A minibinder against a Corynebacterium effector-binding transcription activator

The starting design was a three-helix minibinder of 63 residues, modelled with its third helix lying across a Corynebacterium transcription activator, an effector-binding protein. Structures and outcomes alike came from computation, with interfaces scored in models and nothing tested at the bench.

The target sequence, possibly a single domain: MEISEPFVFPAHVAIAIREDVPIVEVGDFFSRSYELLGEVLGRAQAVPVAVRGYYFSAPSATLDVTAAFVIDPAARTRVAELVPEYSSRGVEILEFAETRAIKTELTGGYEQLGGAWGEFCTLIARAGYEAGEWTCEDYLTMPSEVPVDEVRTDLYSAII

The starting binder: MTRKERIVQRIFDEVESNPGMTREEAREYVRRFEDDFDEEEFLAVLTYTLFFWGYLQAERLMQ

Backbone model:
């Protein structure tokens, strides 16, 4: 696995749902969360800039996991106006400051993600970088639209 | 805590208590429980166990 040099990850805004979830429920969490977030974006007449999963805590048997759609700045006000209608169901706006990050690019099915994260964490530590506030999976392809060996996922780790 | 949640906790405890465990040994340990989960659940358990294994390796490197 090759990791990038540190680069400036731009400030961005997402509509998101964040929960502490038992590992066995994480697939259902992502499915129901993206369905609800997609409803909000549909009503706002917005298309997500990116589809991501974020992690703000170290991995454990119960996951602190976030499903997110990155918002186009042009749609931010339309989306934000709808969020109060959905806040009781966990929908929120997340604002991400500009930060340094490390990237690696993954090709293949999602069964590779665990090994990839493990190796990515190890390589970042060996390079002497300190973990920042978040890590994320940026889903570049729709799995139903490409062969499994062409699925693309970018991994990012914020660093200090 | 459900039966499946207890199995996940058992897996995480085994990985954490065995610092010399290789990635392949961790994978093999998880596979012992494949029949206790449906396919989607098992993929998640395998994914996050290997993530946790790598996190522990990285943490130990920071001395």
């Amino acid at each position: 696995m090759e990791i990038s040099e540190p680069f400036v990850f731009p400030a961005h805004v997402a509509i998101a749902i964040r929960e502490d979830v038992p590992i066995v429920e994480v697939g259902d969490f992502f499915s129901r969360s993206y369905e609800l977030l997609g409803e909000v974006l549909g009503r706002a007449q917005a298309v997500p800039v990116a589809v991501r999963g974020y992690y703000f805590s170290a991995p454990s048997a119960t996951l602190d996991v976030t499903a997110a759609f990155v918002i186009d700045p042009a749609a931010r006000t339309r989306v934000a106006e709808l969020v109060p209608e959905y806040s009781s169901r966990g929908v929120e706006i997340l604002e991400f400051a500009e930060t340094r990050a490390i990237k690696t690019e993954l090709t293949g099915g999602y069964e590779q993600l665990g090994g990839a994260w493990g190796e990515f964490c190890t390589l970042i530590a060996r390079a002497g970088y300190e973990a920042g506030e978040w890590t994320c999976e940026d889903y570049l392809t729709m799995p139903s639209e490409v062969p499994v060996d062409e699925v693309r996922t970018d991994l990012y780790s914020a660093i200090i | 805590m459900t039966r499946k949640e207890r199995i996940v906790q058992r897996i995480f405890d085994e990985v954490e208590s065995n610092p010399g465990m290789t990635r392949e040994e961790a994978r093999e340990y998880v596979r012992r429980f494949e029949d206790d989960f449906d396919e989607e659940e098992f993929l998640a358990v395998l994914t996050y166990t290997l993530f946790f294994w790598g996190y522990l390796q990285a943490e130990r490197l920071m001395q």

The early turns of the binder's third helix met the target around Ile23 and Val24, as did Val8 and Phe12 of its first helix. The middle turns lay between the target's Pro59 loop and the helix bearing Gly114 and Trp117, and the last reached target Ala125 and Arg126. Each candidate carried binder mutations made on the template, the best design up to that point.

The first candidate combined p.Lys4Asp, p.Ala44Leu and p.Leu50Phe. Lys4 had grazed target Val24, Ala44 had brushed target Ile23 and Val26, and Leu50 had rested on target Gly114. It scored far below the template. Asp4 met Val24, Leu44 pressed on Ile23 and Val24, and Phe50 stayed on Gly114. The larger side chains may have crowded the interface, although no single mutation could be blamed.

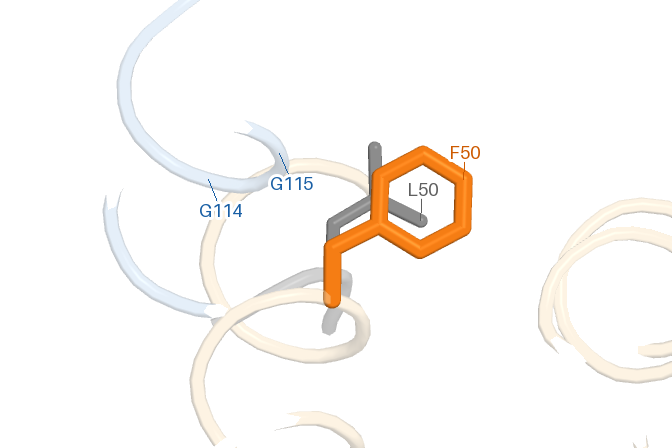
Position 50 in p.Leu50Phe beside target Gly114 and Gly115, with the old side chain gray, the new one orange and target residues blue. These views use one predicted model apiece and draw its polar contacts as dashes; the text follows the consensus of the predictions, so the two can differ.

Next, p.Leu50Phe was paired with p.Phe52Tyr, changing the residues against target Gly114 and Pro59, respectively. The result fell below the template. Phe50 spread over Gly114 and Gly115, while Tyr52 kept Pro59. Glycines leave a helix's backbone exposed, and this flat patch may have accommodated leucine better than a rigid ring.

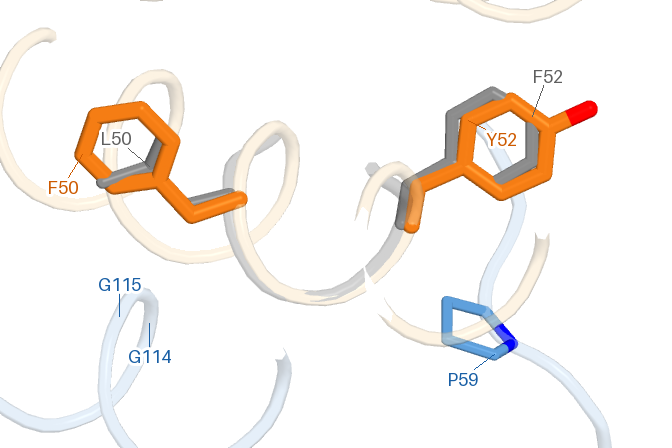
The mutations p.Leu50Phe and p.Phe52Tyr with target Pro59, Gly114 and Gly115.

The third candidate carried p.Glu41Gln and p.Gln57Glu. Glu41 had lain against target Val24, and Gln57 had only skimmed target Thr122. This pair scored above the template and replaced it. Gln41 kept Val24, and Glu57 settled onto Thr122. Elsewhere, binder Arg23 gained a salt bridge to target Glu119 and a hydrogen bond to the backbone of Gly115, and binder Phe51 reached target Tyr55. Removing a negative charge near the target's acidic Glu25 and Asp28 plausibly helped.

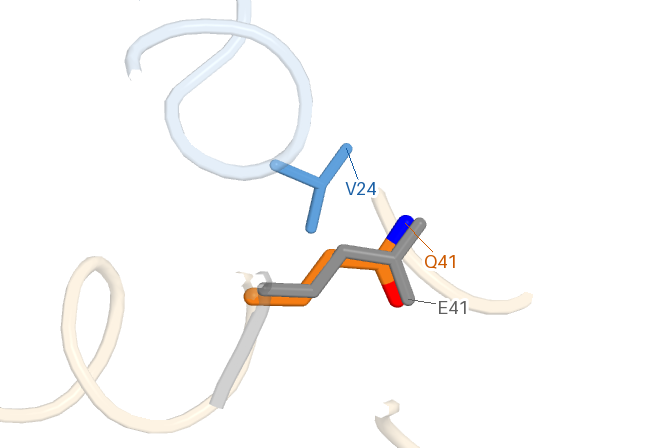
The mutation p.Glu41Gln next to target Val24.

In the fourth, p.Phe12Tyr altered a ring touching target Ile23, Ser60 and Ala61, and p.Glu57Gln reversed the change beside Thr122. The candidate came in far below the template. Tyr12 kept the same neighbours, but Gln57 loosened from Thr122, and binder Val8, Phe51 and Leu61 each lost a contact. A hydroxyl can be costly in a snug nonpolar site, which was one possible explanation.

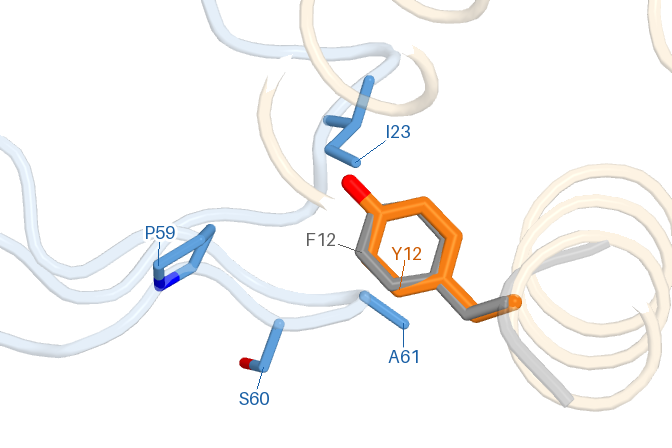
The mutation p.Phe12Tyr among target Ile23, Pro59, Ser60 and Ala61.

The fifth joined p.Thr47Ser, p.Tyr48Asp and p.Phe51Tyr. Thr47 had touched target Leu113 and Gly114. Tyr48 had met target Ile23, Val26, Leu63 and Tyr55, hydrogen-bonding to the last, and Phe51 had contacted target Tyr55, Pro59, Trp117 and Cys121. The candidate scored about level with the template, which was kept. Asp48 retained only Ile23, while Tyr51 lay against Pro59, Gly114 and Trp117. Ser47 and the backbone of Tyr51 both formed hydrogen bonds to the backbone of Gly114, perhaps offsetting the lost packing.

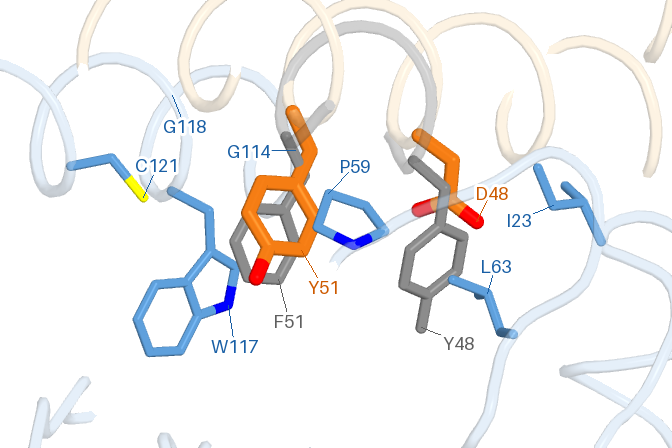
The mutations p.Phe51Tyr and p.Tyr48Asp with target Ile23, Pro59, Leu63, Gly114, Trp117, Gly118 and Cys121.

The sixth introduced p.Glu40Lys and p.Gly54Leu. Glu40 had sat near the like charge of target Asp28, and Gly54 had lightly met target Gly118, Cys121 and Thr122. Its score was far below the template's. The binder could not be placed reliably, so no new contacts could be read. Lysine should have relieved the repulsion, making leucine, forced between closely approaching helices, the likelier cause.

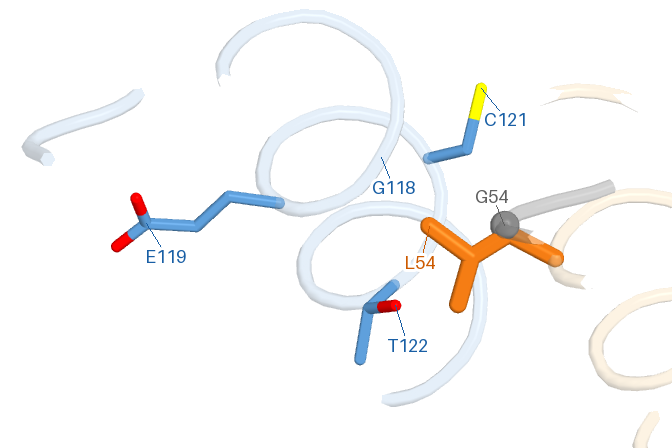
The mutation p.Gly54Leu opposite target Gly118, Glu119, Cys121 and Thr122.

The seventh, with p.Ala44Met and p.Gly54Asp, changed the small residues facing target Ile23 and Val26 and the Gly118 patch, respectively. It too finished far below the template. Met44 reached Val26 and Asp54 pressed on Gly118, while binder Arg23 lost both its polar links. Two chemically different replacements of Gly54 had now accompanied large losses, suggesting a lack of room there, though Met44 may have contributed.

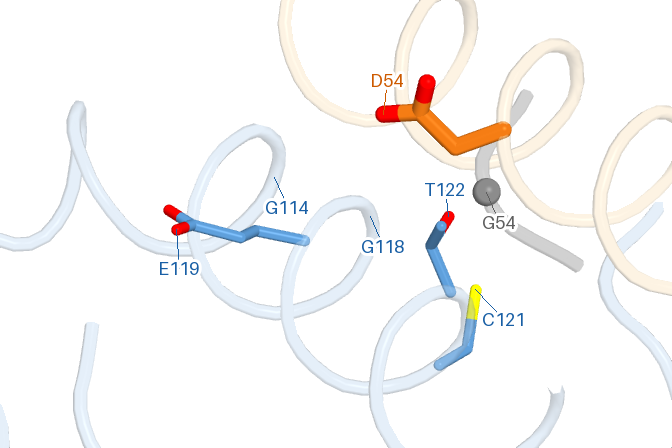
The mutation p.Gly54Asp with target Gly114, Gly118, Glu119, Cys121 and Thr122.

Then came p.Val8Ile, at a residue touching target Ile23 and Ala61, and p.Tyr48Leu, at the ring reaching Ile23, Val26, Tyr55 and Leu63. Together they scored far below the template. Ile8 kept its partners, but Leu48 held only Ile23, and binder Glu5 and Val45 slipped from target Pro22 and Ile23. Since aspartate at 48 had been tolerated in other company, the missing ring was an incomplete explanation, and the bulkier Ile8 may also have disturbed the fit.

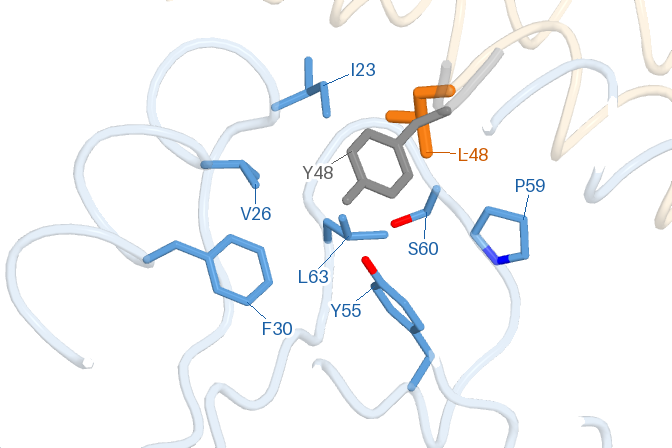
The mutation p.Tyr48Leu with target Ile23, Val26, Phe30, Tyr55, Pro59, Ser60 and Leu63.

The ninth candidate combined p.Arg27Gln, at a residue grazing target Gly115, with p.Glu57Gln beside Thr122. The score was essentially unchanged, and the template stayed. Gln27 had no lasting partner, and binder Gln57 and Leu61 eased away from Thr122. Glu57 thus seemed dispensable, which pointed indirectly to Gln41 for the third candidate's gain and to Tyr12 for the fourth's loss.

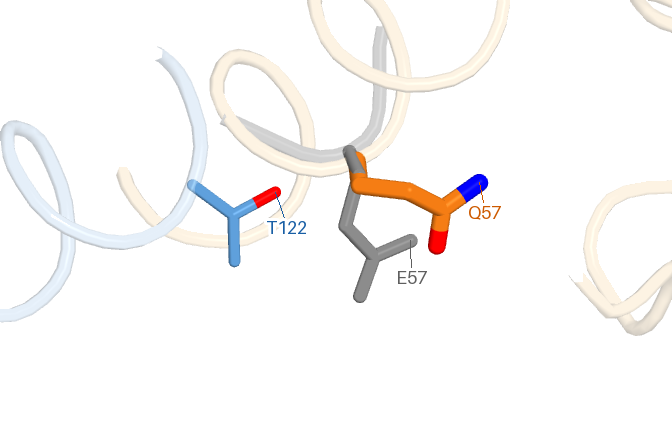
The mutation p.Glu57Gln beside target Thr122.

In the tenth, p.Glu5Arg and p.Glu40Asp changed two acids near the target's Glu25 and Asp28, the former also touching Pro22. This candidate scored neither clearly above nor below the template and was set aside. Arg5 kept Pro22, and Asp40 drew clear of the target. Both like-charge pairings disappeared, so they had probably cost little, as is common where water screens surface charges.

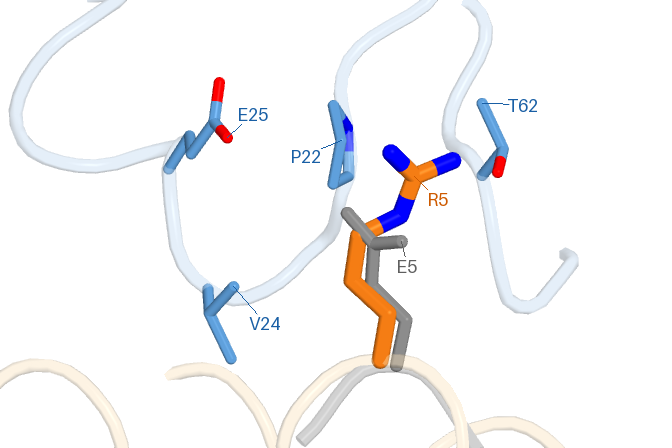
The mutation p.Glu5Arg near target Pro22, Val24, Glu25 and Thr62.

The eleventh carried p.Trp53Ser and p.Leu61Asn. Trp53 had skimmed target Gly118 and Thr122, while Leu61 had covered target Thr122, Ala125 and Arg126. It roughly matched the template without displacing it. Ser53 left the interface, and Asn61 made only glancing contact. Binder Arg23 traded its polar links for packing, and Glu57 gained a salt bridge to target Arg126. This edge of the interface appeared able to exchange one interaction for another.

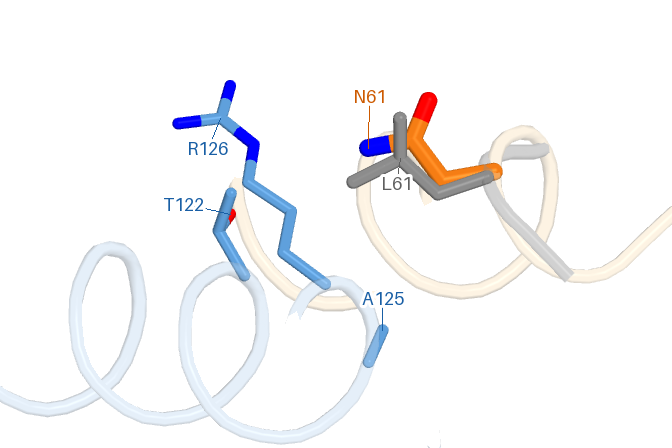
The mutation p.Leu61Asn with target Thr122, Ala125 and Arg126.

The twelfth paired p.Arg27Leu, near target Gly115, with p.Val45Thr, whose valine had rested on target Ile23. It scored below the template. Leu27 made no persistent contact, Thr45 merely brushed Ile23 and Val24, and binder Arg23 lost its polar links. Because Arg27 had been replaced before without evident harm, suspicion fell on the hydroxyl that threonine brought to a nonpolar patch.

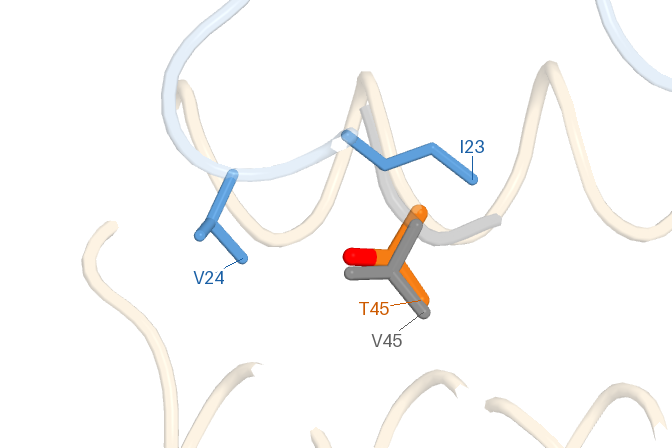
The mutation p.Val45Thr beside target Ile23 and Val24.

The thirteenth combined p.Arg32Leu, away from the interface, with p.Phe51Trp, at the ring among target Tyr55, Pro59, Trp117 and Cys121. It rose above the template and took its place. Leu32 remained out of contact. Trp51 kept Tyr55, Pro59 and Trp117 but gave up Cys121, and binder Arg23 lost its hydrogen bond. The broader indole may have filled this aromatic hollow more fully, although an indirect effect of Leu32 could not be excluded.

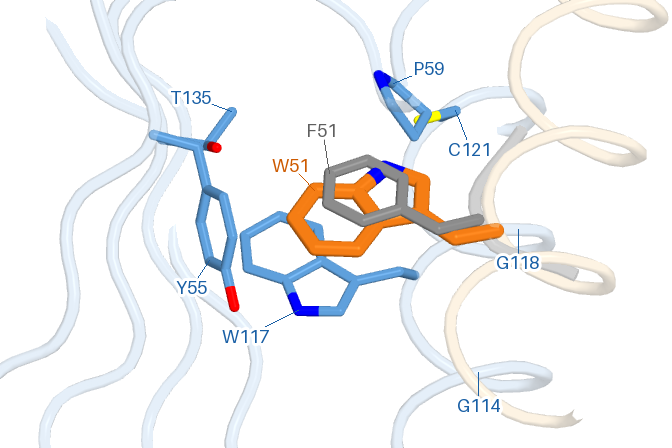
The mutation p.Phe51Trp among target Tyr55, Pro59, Gly114, Trp117, Gly118, Cys121 and Thr135.

The fourteenth brought p.Arg23Glu, p.Glu34Gln and p.Asp38Thr. Arg23 by then only grazed target Gly115 and Glu119, and the other two had no regular partners. Scoring above the template, this candidate became the new one. Glu23 brushed Gly115, while Gln34 and Thr38 stayed clear of the target. The contacts did not explain the gain.

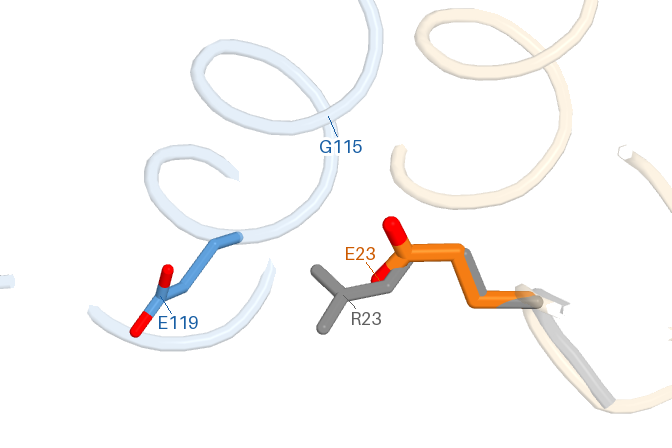
The mutation p.Arg23Glu near target Gly115 and Glu119.

The fifteenth made p.Ala44Pro, close to target Ile23 and Val26, and p.Tyr48Phe, at the hydrogen-bond partner of target Tyr55. It scored on a par with the template and was not adopted. Pro44 met Val26, and Phe48 kept Ile23, Tyr55 and Leu63 without the hydrogen bond, which therefore seemed optional. Compact proline may have fitted where leucine and methionine were too long.

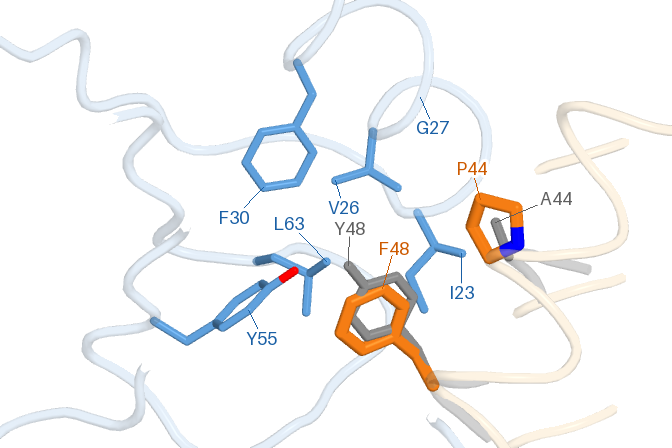
The mutations p.Tyr48Phe and p.Ala44Pro with target Ile23, Val26, Gly27, Phe30, Tyr55 and Leu63.

In the sixteenth, p.Gln9Asn shortened a residue skimming target Ala61, and p.Leu50Tyr replaced the leucine now covering Gly114 and Gly115. The score dropped far below the template's. Both new residues kept those neighbours, but binder Val8 lost target Ile23. All candidates with a ring at 50 had lost ground, supporting the inference that the glycine patch suited leucine better.

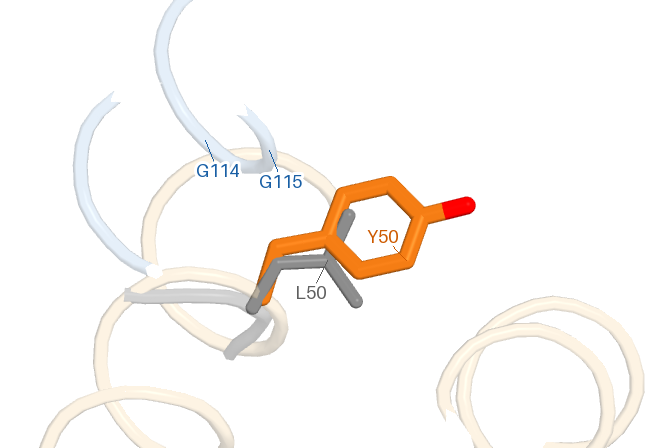
The mutation p.Leu50Tyr over target Gly114 and Gly115.

The seventeenth carried p.Glu5Asn, beside target Pro22 and Glu25, and p.Met62Ile, against target Ala125. It scored much the same as the template, which was retained. Asn5 lightly touched Pro22 and Val24, Ile62 kept Ala125, and binder Glu57 left Thr122. Both ends of the binder seemed permissive.

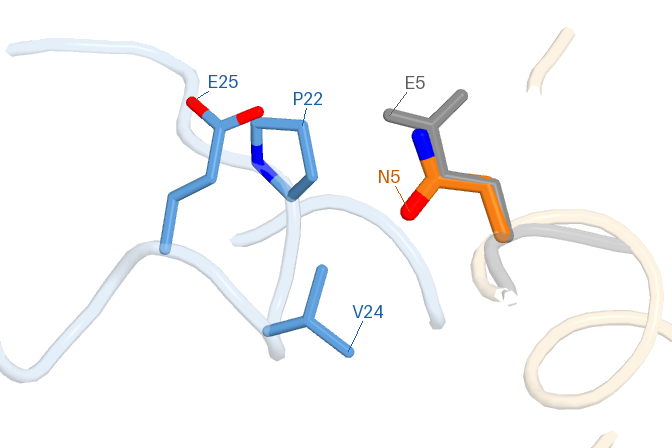
The mutation p.Glu5Asn with target Pro22, Val24 and Glu25.

The best design overall was the fourteenth candidate, which scored far above the start and had a confidently predicted interface. It carried p.Arg23Glu, p.Arg32Leu, p.Glu34Gln, p.Asp38Thr, p.Glu41Gln, p.Phe51Trp and p.Gln57Glu.

Its sequence: MTRKERIVQRIFDEVESNPGMTEEEAREYVRLFQDDFTEEQFLAVLTYTLWFWGYLEAERLMQ

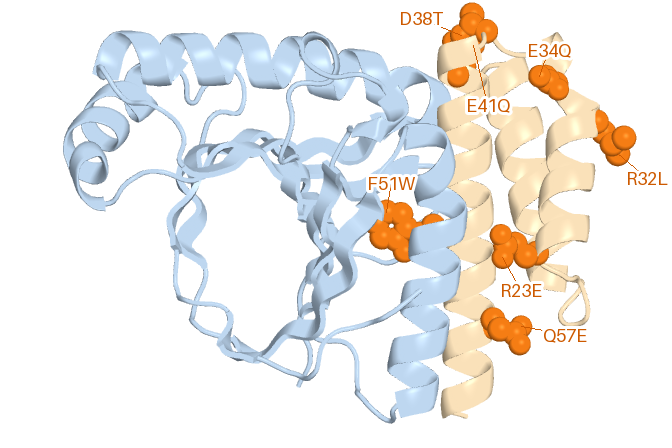
The final complex, with the target pale blue, the binder pale orange and side chains differing from the start as orange spheres.

For this target, the predictions favored a largely nonpolar binder face, though every mutation was judged in company. Binder Val8, Phe12 and Val45 covered target Ile23, with neutral Gln41 beside Val24. Binder position 51 suited a large aromatic, apparently tryptophan, against target Tyr55, Pro59 and Trp117. Position 48 made its broadest contacts as tyrosine or phenylalanine, although aspartate was tolerated in one combination. Along the target's glycine-rich helix, the models favored leucine at binder position 50 and glycine at 54, while positions 5, 53, 57, 61 and 62 allowed variety. The changes they argued against were rings at 50, side chains at 54, long residues at 44 and, more tentatively, hydroxyls at 12 and 45.